# Reading an Interface, Swap by Swap: A Minibinder Against a VapC Toxin

Our target is a type II toxin-antitoxin system VapC family toxin from Acidobacteriota.

Target sequence: MKFLVDTHVFLWAILTPERFTDRVRDIFLDKRVELVVSIATPWEIAIKTGIGKLKNGAVILNAFESRLASGGYSLLGLSVEHAIASGLLPRHHKDPFDRLLIAQALDLNVPILSSDDVFDRYGVARIW

Starting minibinder: MKKLSKKEKKKEEKINQIKEKALVWFLDEFEKNKGNLSKEDLIIFLNILKIQGLLDDKEYKKFKKRIEKAKNKKEASKVLEEAIKFAEKQL

The predicted pose of the binder on its target:
């Protein structure tokens, strides 16, 4: 079963998994689960690192794709269809990274692991 | 140390399993570049161990000072290896 992971949940898995619910922890530890990281995540981390809001970002980003694979994650790239769909979403939410995640989750028909209820407004299945 | 309930022990075990997987994430980078990482990069790795709660503030400052005082990247890397072994004992 596939789950898309939002940027905060990805970072919390690395740094502070104490923030997870028991449900999310069980999903992360289930060997049958495929955890999917969008290209939106390293992009958002890179921006936050560049503006000084994430001091550990450089280490997290280094060799990101190969380390992601080693960690048992899969990487979801950006398609033209996802880019267009994200731009055309209803204007309930402005954050371009969240909008891309929403478009990708809807296209793939997969739930997202996120504590943010904004995904509910777009009909994305959200697990927390 | 106080006794943890069965529920609290199970939760702690799950948290530690996730943290252990996250350490593998960082160990791959460290091992690929062993001896070639800058002191700045080594201190960033050390800070991640602190954020995970695997080093307290006193331990972090002690290891950081040893990295800063190391004569070369190879010696600095050995200090981080010690910090990683210390952190692994917490799991």
């Amino acid at each position: 079963m596939k789950f898309l992971v939002d940027t905060h949940v990805f970072l919390w898995a690395i740094l502070t998994p104490e923030r997870f619910t028991d449900r999310v922890r069980d999903i992360f530890l289930d060997k049958r689960v495929e955890l999917v990281v969008s290209i939106a995540t390293p992009w958002e981390i890179a921006i936050k690192t560049g503006i000084g809001k994430l001091k550990n970002g450089a280490v997290i980003l280094n060799a990101f794709e190969s380390r992601l694979a080693s960690g048992g994650y899969s990487l979801l790239g950006l398609s033209v269809e996802h880019a267009i769909a994200s731009g055309l979403l209803p204007r309930h939410h402005k954050d371009p990274f969240d909008r891309l995640l929403i478009a990708q989750a809807l296209d793939l028909n997969v739930p997202i692991l996120s504590s943010d209820d904004v995904f509910d407004r777009y009909g994305v299945a959200r697990i927390w | 140390m106080k006794k943890l309930s069965k529920k609290e022990k199970k939760k702690e075990e799950k948290i530690n399993q996730i943290k252990e997987k996250a350490l593998v994430w960082f160990l791959d980078e460290f091992e690929k570049n062993k001896g070639n990482l800058s002191k700045e990069d080594l201190i960033i790795f050390l800070n991640i161990l602190k954020i995970q709660g695997l080093l307290d503030d006193k331990e972090y400052k002690k290891f950081k000072k040893r990295i800063e005082k190391a004569k070369n990247k190879k010696e600095a890397s050995k200090v981080l290896e010690e910090a990683i072994k210390f952190a692994e004992k917490q799991l």

Everything here, structures and outcomes alike, is computed: the effects come from predicted complexes judged at the binding interface, not from measurements.

## Position 25 and the second helix

The first variant is Trp25→Lys/Gln52→Leu. Together these swaps are predicted to be severely damaging, so the starting design stays the running best. In that design, the binder's Trp25, on helix 1, lies against the target's Phe10, Phe64, Arg67 and Leu68, and its backbone hydrogen-bonds to Arg67. On helix 2, Gln52 touches Leu15 and its side chain hydrogen-bonds to the backbone of Ile14. With both swaps, the model no longer places the binder with confidence, so there are no new contacts to trust. A likely reason is that lysine brings charge, and no aromatic ring, to a largely greasy patch. The pair can't tell us what Leu52 does alone.

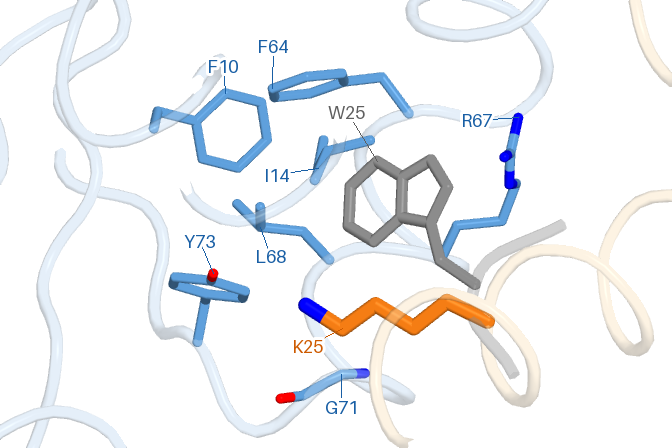
Trp25→Lys laid onto the earlier design's pose, near the target's Phe10, Phe64, Arg67 and Leu68; old side chain gray, new one orange, target residues blue. In every panel, a dashed line is a polar contact in that particular model; the text counts only contacts that most of the models share.

Next comes Trp25→Phe/Ile44→Gln. Predicted affinity increases, and this variant becomes the running best. Phe25 keeps an aromatic ring against the target's Arg67 and Leu68 and reaches Tyr73, though it gives up Phe10, Phe64 and the backbone hydrogen bond. On helix 2, Ile44 had rested on the target's Asn56 and Val59; Gln44 stays on Val59 and adds a side-chain hydrogen bond to its backbone. Perhaps the smaller ring still satisfies the greasy patch while glutamine gains a polar partner, but the swaps arrive together, so neither can claim the credit.

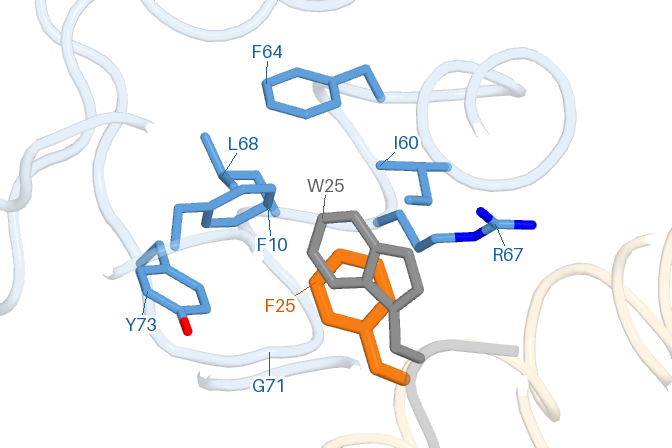
Trp25→Phe, with the target's Phe10, Phe64, Arg67, Leu68 and Tyr73.

## Positions 51 and 33

Now Ile51→Thr, on helix 2. The model sees essentially no change, and the running best stands. Ile51 touches one target residue, Leu15, and the smaller, more polar threonine still touches it. With so little contact at stake, this position probably has little influence.

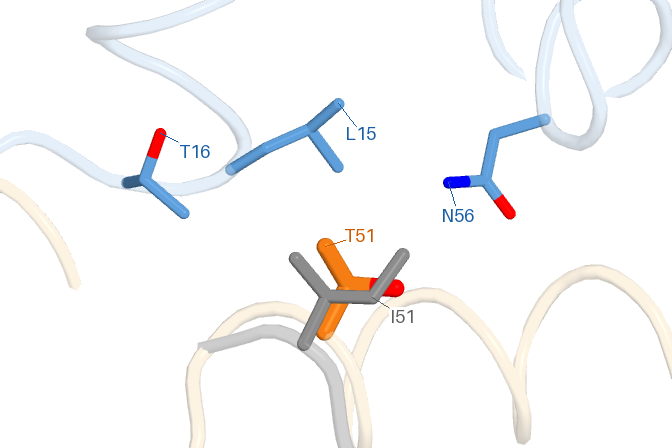
Ile51→Thr, with the target's Leu15, Thr16 and Asn56.

The next swap is Asn33→Gln, toward the end of helix 1. It is predicted to be neutral and isn't carried forward. Asn33 has no steady partner on the target; the longer glutamine only grazes Asn62 and Ala63. Such fleeting contact probably adds little.

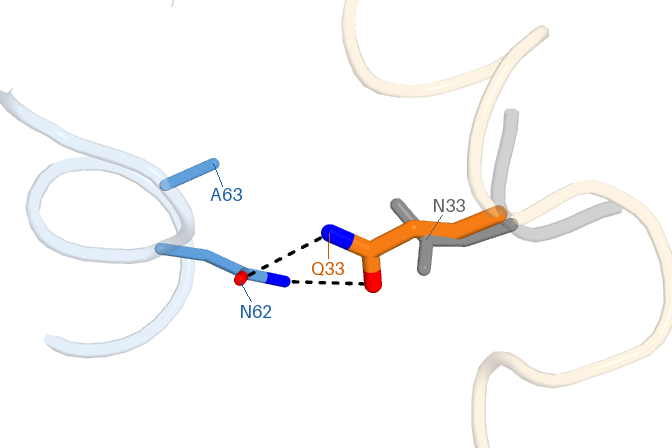
Asn33→Gln, with the target's Asn62 and Ala63.

## Positions 15 and 18 on helix 1

Here the variant is Ile15→Glu. It is predicted to be severely damaging, and the running best is unchanged. Ile15 sits against the target's Pro17, Glu18 and Arg25. Glu15 forms a salt bridge with Arg25 and still touches Glu18, but loses Pro17. Losing a nonpolar side chain, and placing a negative charge beside the target's own Glu18, probably costs more than the salt bridge returns.

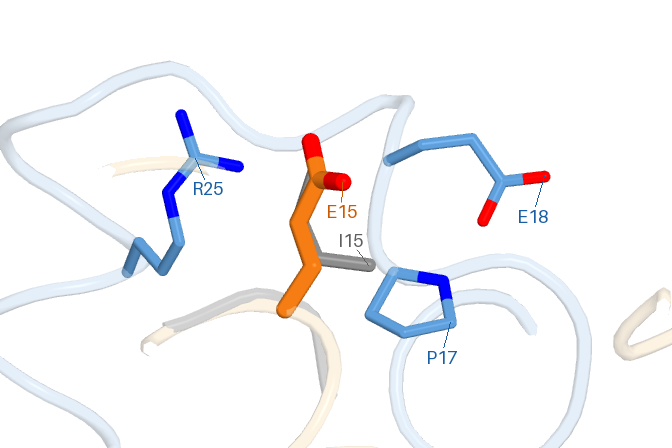
Ile15→Glu, with the target's Pro17, Glu18 and Arg25.

One turn along, we try Ile18→Leu. The variant is more likely to bind, by the model, and becomes the running best. Ile18 touches the target's Ala13, Pro17, Phe20, Arg25, Phe28 and Leu29. Leu18 keeps Pro17, Phe20, Arg25 and Leu29, so its own list is shorter. Elsewhere, the binder's Phe26 gains Leu15 and Phe45 gains Val59, while Lys19 loses its salt bridge with the target's Glu18. Leucine is equally greasy but differently shaped, which may suit this pocket better; the contacts alone don't settle it.

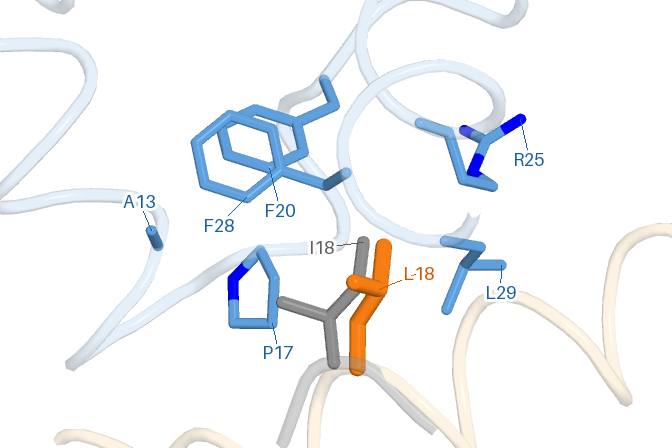
Ile18→Leu, with the target's Ala13, Pro17, Phe20, Arg25, Phe28 and Leu29.

## Around the target's Ile14 and Leu15

The following variant is Ala22→Ser/Gln52→Lys. The modelled interaction gets much weaker, and the running best holds. Yet the contacts look healthy. Ser22 still touches the target's Ile14 and adds a side-chain hydrogen bond to its backbone; Lys52 retains both the Leu15 contact and the hydrogen bond to Ile14's backbone that Gln52 had. These contacts don't explain so large a predicted loss, and the pair doesn't show which swap is responsible.

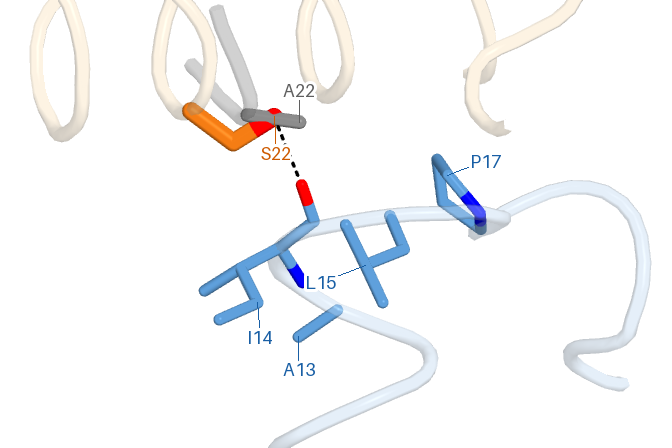
Ala22→Ser, with the target's Ala13, Ile14, Leu15 and Pro17.

Ile51→Thr returns, now tested on the improved design. Once more it is tolerated, with no real predicted change, and it isn't adopted. Thr51 still touches the target's Leu15 and this time also hydrogen-bonds to Asn56. Even with that extra bond, the prediction barely responds, in keeping with a minor role for this position.

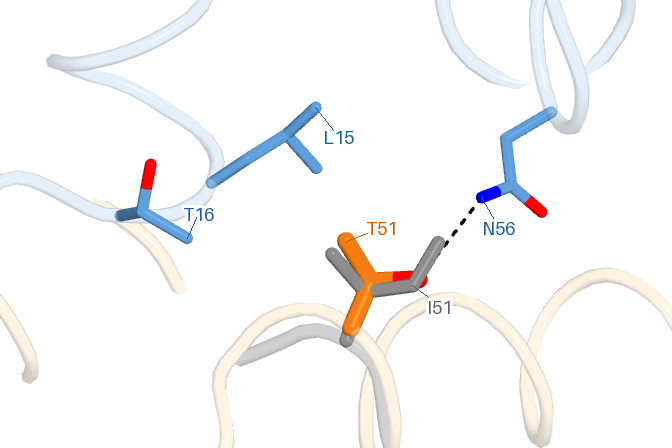
Ile51→Thr on the improved design, with the target's Leu15, Thr16 and Asn56.

Next is Ile15→Asp/Phe26→Ile, both on helix 1. Predicted affinity decreases sharply, and the running best remains. Asp15 makes a salt bridge with the target's Arg25 but loses Glu18. Phe26 had been nestled among Ile14, Leu15, Val59 and Ile60; Ile26 keeps only glancing contact with Ile14 and brushes Arg67. Acid at 15 already fared badly as glutamate, and the lost aromatic ring may add to the harm, though this pair can't divide the blame.

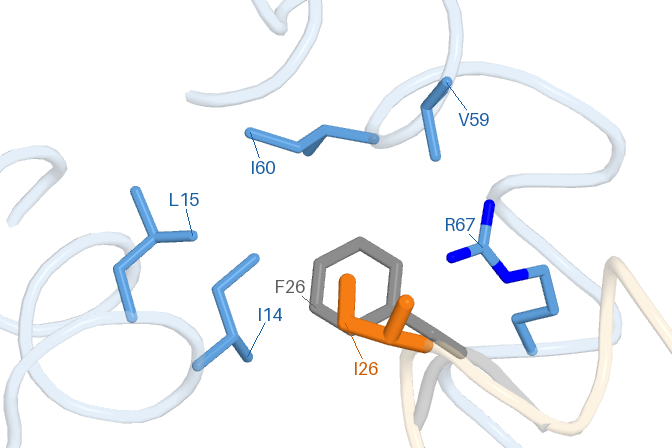
Phe26→Ile, with the target's Ile14, Leu15, Val59, Ile60 and Arg67.

Phe26→Gln tests that position by itself. It is predicted to be damaging, and the running best is kept. Gln26 hydrogen-bonds to the target's Arg67 but loses all four greasy partners: Ile14, Leu15, Val59 and Ile60. A polar side chain is probably a poor replacement for a large aromatic one here, and a single hydrogen bond doesn't appear to make up the difference.

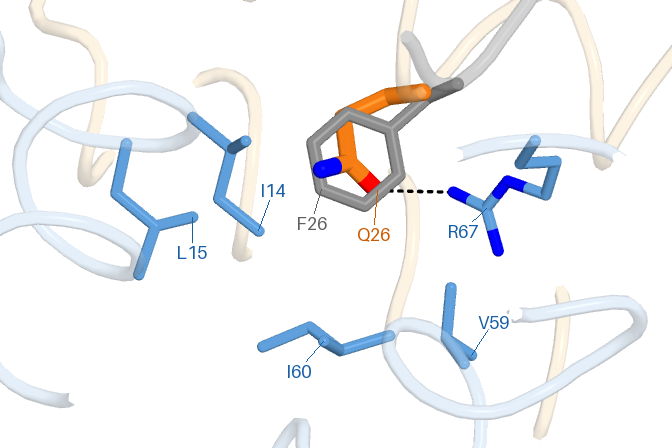
Phe26→Gln, with the target's Ile14, Leu15, Val59, Ile60 and Arg67.

## The charged edge, and back to position 15

Lys14→Ala is the next variant. The model calls it about even, so the running best carries on. Lys14 forms a salt bridge with the target's Asp26 and touches Arg25 and Leu29; Ala14 keeps only the Arg25 contact. The salt bridge therefore seems to contribute little overall, perhaps because lysine's positive charge also sits near Arg25.

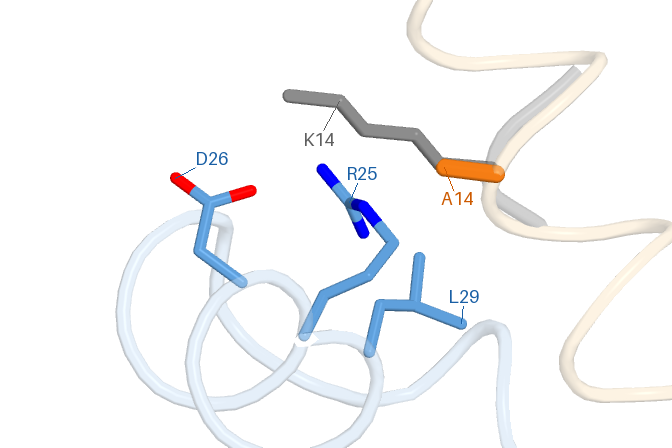
Lys14→Ala, with the target's Arg25, Asp26 and Leu29.

Then comes Ile15→Val/Gln52→Asn. This variant is less likely to bind, by the model, and is set aside. Val15 holds the same partners as isoleucine, Glu18 and Arg25. Asn52 hydrogen-bonds to the backbones of the target's Ile14 and Leu15, but no longer rests against Leu15's side chain. Both new side chains are smaller than the old ones, so reduced greasy contact is a plausible cause, but neither swap is isolated.

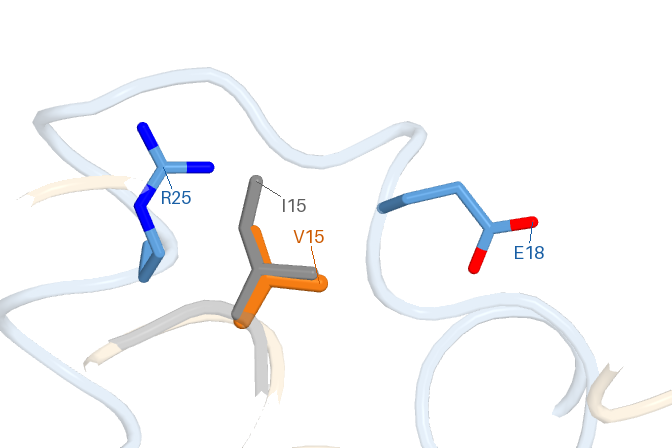
Ile15→Val, with the target's Glu18 and Arg25.

## Around the target's Val59 and Arg67

We turn to Asp28→Pro/Phe45→Tyr. The pair is predicted to be advantageous and becomes the running best. Asp28, on helix 1, has only a fleeting contact with the target's Ser70, and Pro28 has no steady one. On helix 2, Tyr45 keeps Phe45's contact with Val59 and adds a hydrogen bond to Arg67. Tyrosine's hydroxyl offers a polar partner without sacrificing the ring, which may help, but proline's share is unknown. Proline often disturbs helices, so Pro28 deserves caution in any other design.

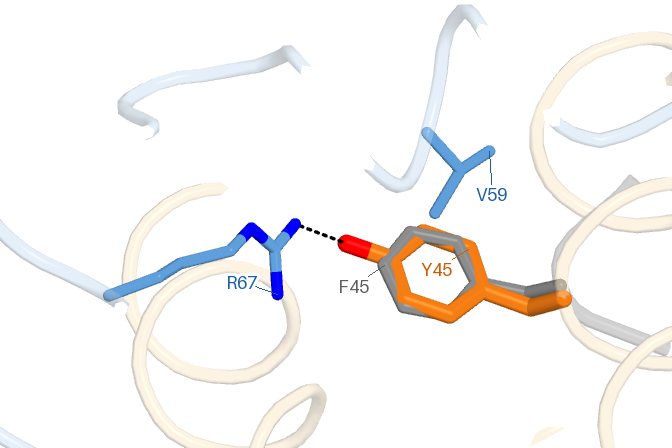
Phe45→Tyr, with the target's Val59 and Arg67.

Asn47→Tyr/Ile48→Val follows, on helix 2. Its predicted effect is negligible, and it isn't carried forward. Asn47 hydrogen-bonds to the target's Asn56; Tyr47 instead lies against Lys55 and Asn56. Ile48 touches Asn56 and Val59, while the smaller Val48 only grazes them and Leu15. Tyrosine's added bulk may offset valine's weaker hold, though the pair can't prove it.

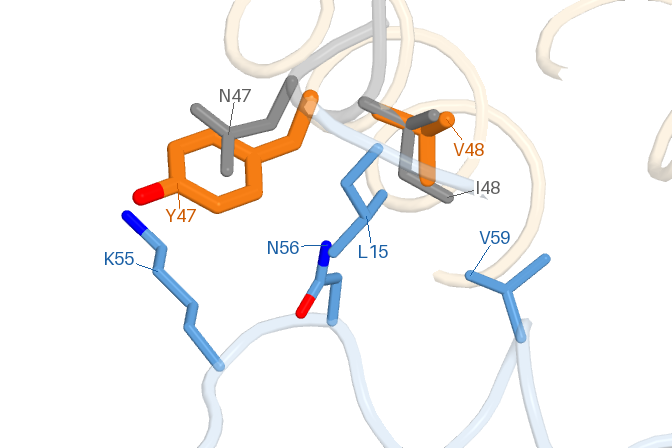
Asn47→Tyr/Ile48→Val, with the target's Leu15, Lys55, Asn56 and Val59.

The next variant is Glu29→Val/Gln44→Ile. We see a predicted loss, and the running best is retained. Glu29, on helix 1, hydrogen-bonds to the target's Ser66 and touches Ala63 and Arg67. Val29 touches Asn62 and Arg67 but has no such hydrogen bond. Ile44 regains Asn56 alongside Val59, while Tyr45 loses its hydrogen bond to Arg67. Trading polar side chains for greasy ones probably gives up useful partners, but the model doesn't say which swap matters more.

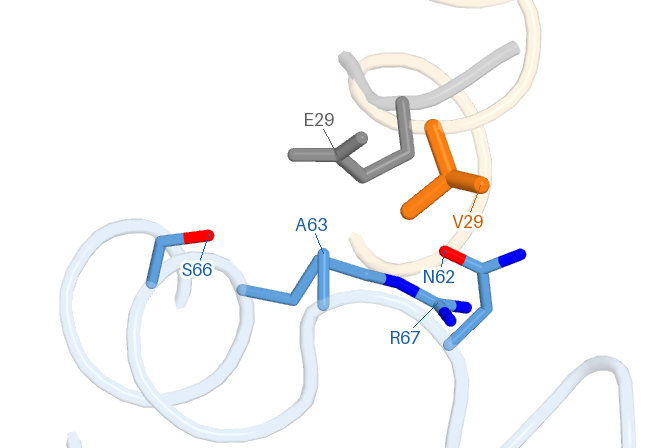
Glu29→Val, with the target's Asn62, Ala63, Ser66 and Arg67.

## Positions 14, 25, 47 and 52

Lys14→Glu/Phe25→Tyr revisits two familiar positions. The model rates it level with the running best, which stays in place. Glu14 exchanges the salt bridge with the target's Asp26 for one with Arg25, but now has a like charge nearby in Asp26. Tyr25 keeps Phe10, Ile14 and Arg67 and loses Leu68, along with the backbone hydrogen bond to Arg67. Retaining an aromatic ring at 25 may explain why so little changes.

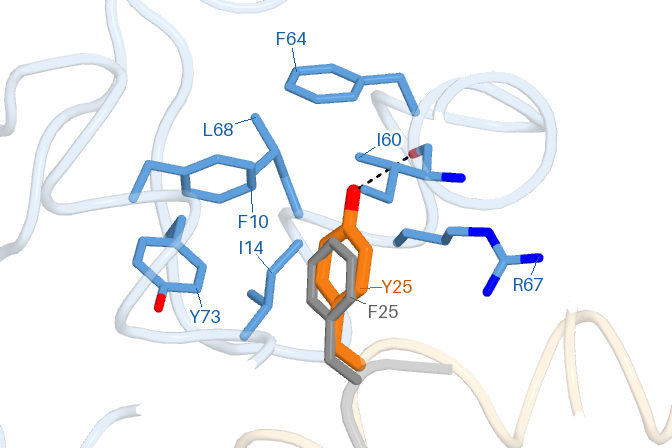
Phe25→Tyr, with the target's Phe10, Ile14, Arg67 and Leu68.

Asn47→Asp comes next. It is tolerated, with predicted affinity essentially flat, and it isn't adopted. Asp47 keeps the hydrogen bond to the target's Asn56 and adds a salt bridge with Lys55. Meanwhile, the backbone hydrogen bonds from the binder's Phe25 to Arg67 and from Gln44 to Asn56 disappear. Those losses may cancel the new charge pairing.

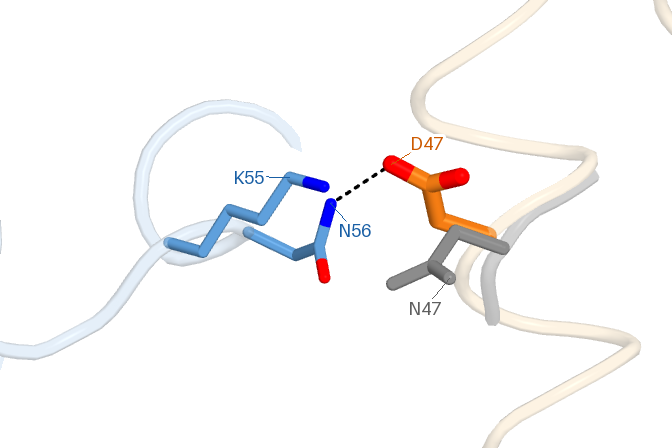
Asn47→Asp, with the target's Lys55 and Asn56.

Finally, Gln52→Leu is tested alone. The modelled interaction gets stronger, and the variant becomes the running best. Leu52 gives up the hydrogen bond to the target's Ile14 backbone but keeps its contact with Leu15. A greasy side chain probably suits that greasy neighbor better. Elsewhere, Leu18 regains Phe28 and Lys21 hydrogen-bonds to Gly71's backbone, though several other hydrogen bonds vanish. This result also suggests that Lys25 was the main problem in the very first variant, although the surrounding design has since changed.

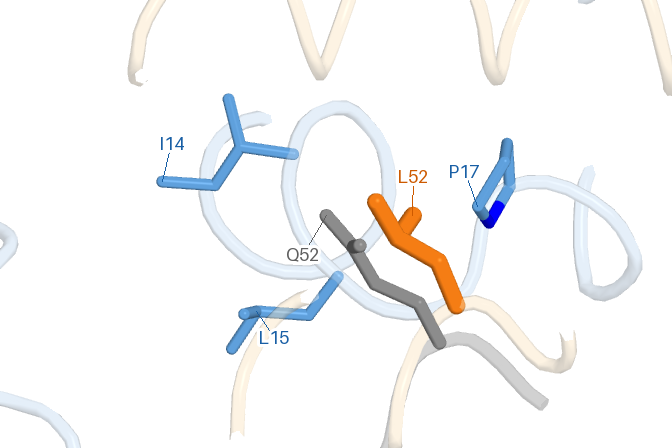
Gln52→Leu, with the target's Ile14, Leu15 and Pro17.

That last variant is the overall best, a large predicted gain over the start. It carries Ile18→Leu, Trp25→Phe, Asp28→Pro, Ile44→Gln, Phe45→Tyr and Gln52→Leu.

Final minibinder: MKKLSKKEKKKEEKINQLKEKALVFFLPEFEKNKGNLSKEDLIQYLNILKILGLLDDKEYKKFKKRIEKAKNKKEASKVLEEAIKFAEKQL

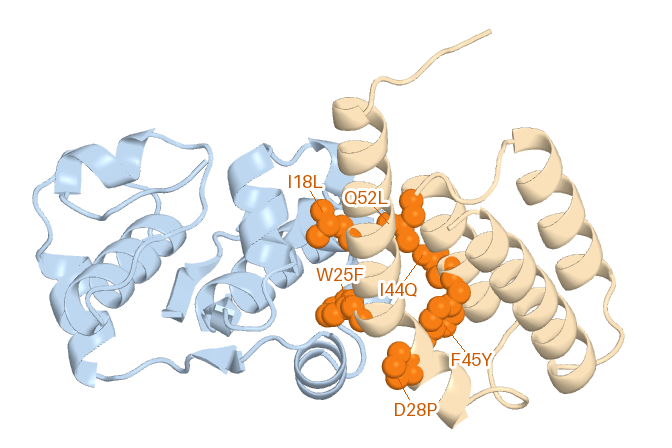
The whole final complex, with the target pale blue, the binder pale orange, and the side chains that differ from the start shown as orange spheres.

## What this target wants from a binder

The predictions favor a greasy core on helix 1. Position 26 wants phenylalanine, set among the target's Ile14, Leu15, Val59 and Ile60; glutamine is damaging there. Position 18 favors leucine over isoleucine. Position 25 appears to want an aromatic ring near Phe10, Arg67 and Leu68, with lysine best avoided, though these swaps were always tested in pairs.

Position 15 favors isoleucine and should stay free of acid: glutamate alone is severely damaging, even with a salt bridge to Arg25. Valine there remains unresolved.

On helix 2, position 52 favors leucine against Leu15; lysine and asparagine appear only in losing pairs. Tyrosine at 45 and glutamine at 44 belong to winning pairs, so their individual value is likely but unproven. The same doubt covers Glu29, which is lost only in a pair that does worse.

Positions 14, 33, 47 and 51 look forgiving, and are better places to adjust other properties than to seek affinity. The broader lesson is that a new hydrogen bond or salt bridge doesn't guarantee a predicted gain, especially when it costs a well-placed greasy side chain.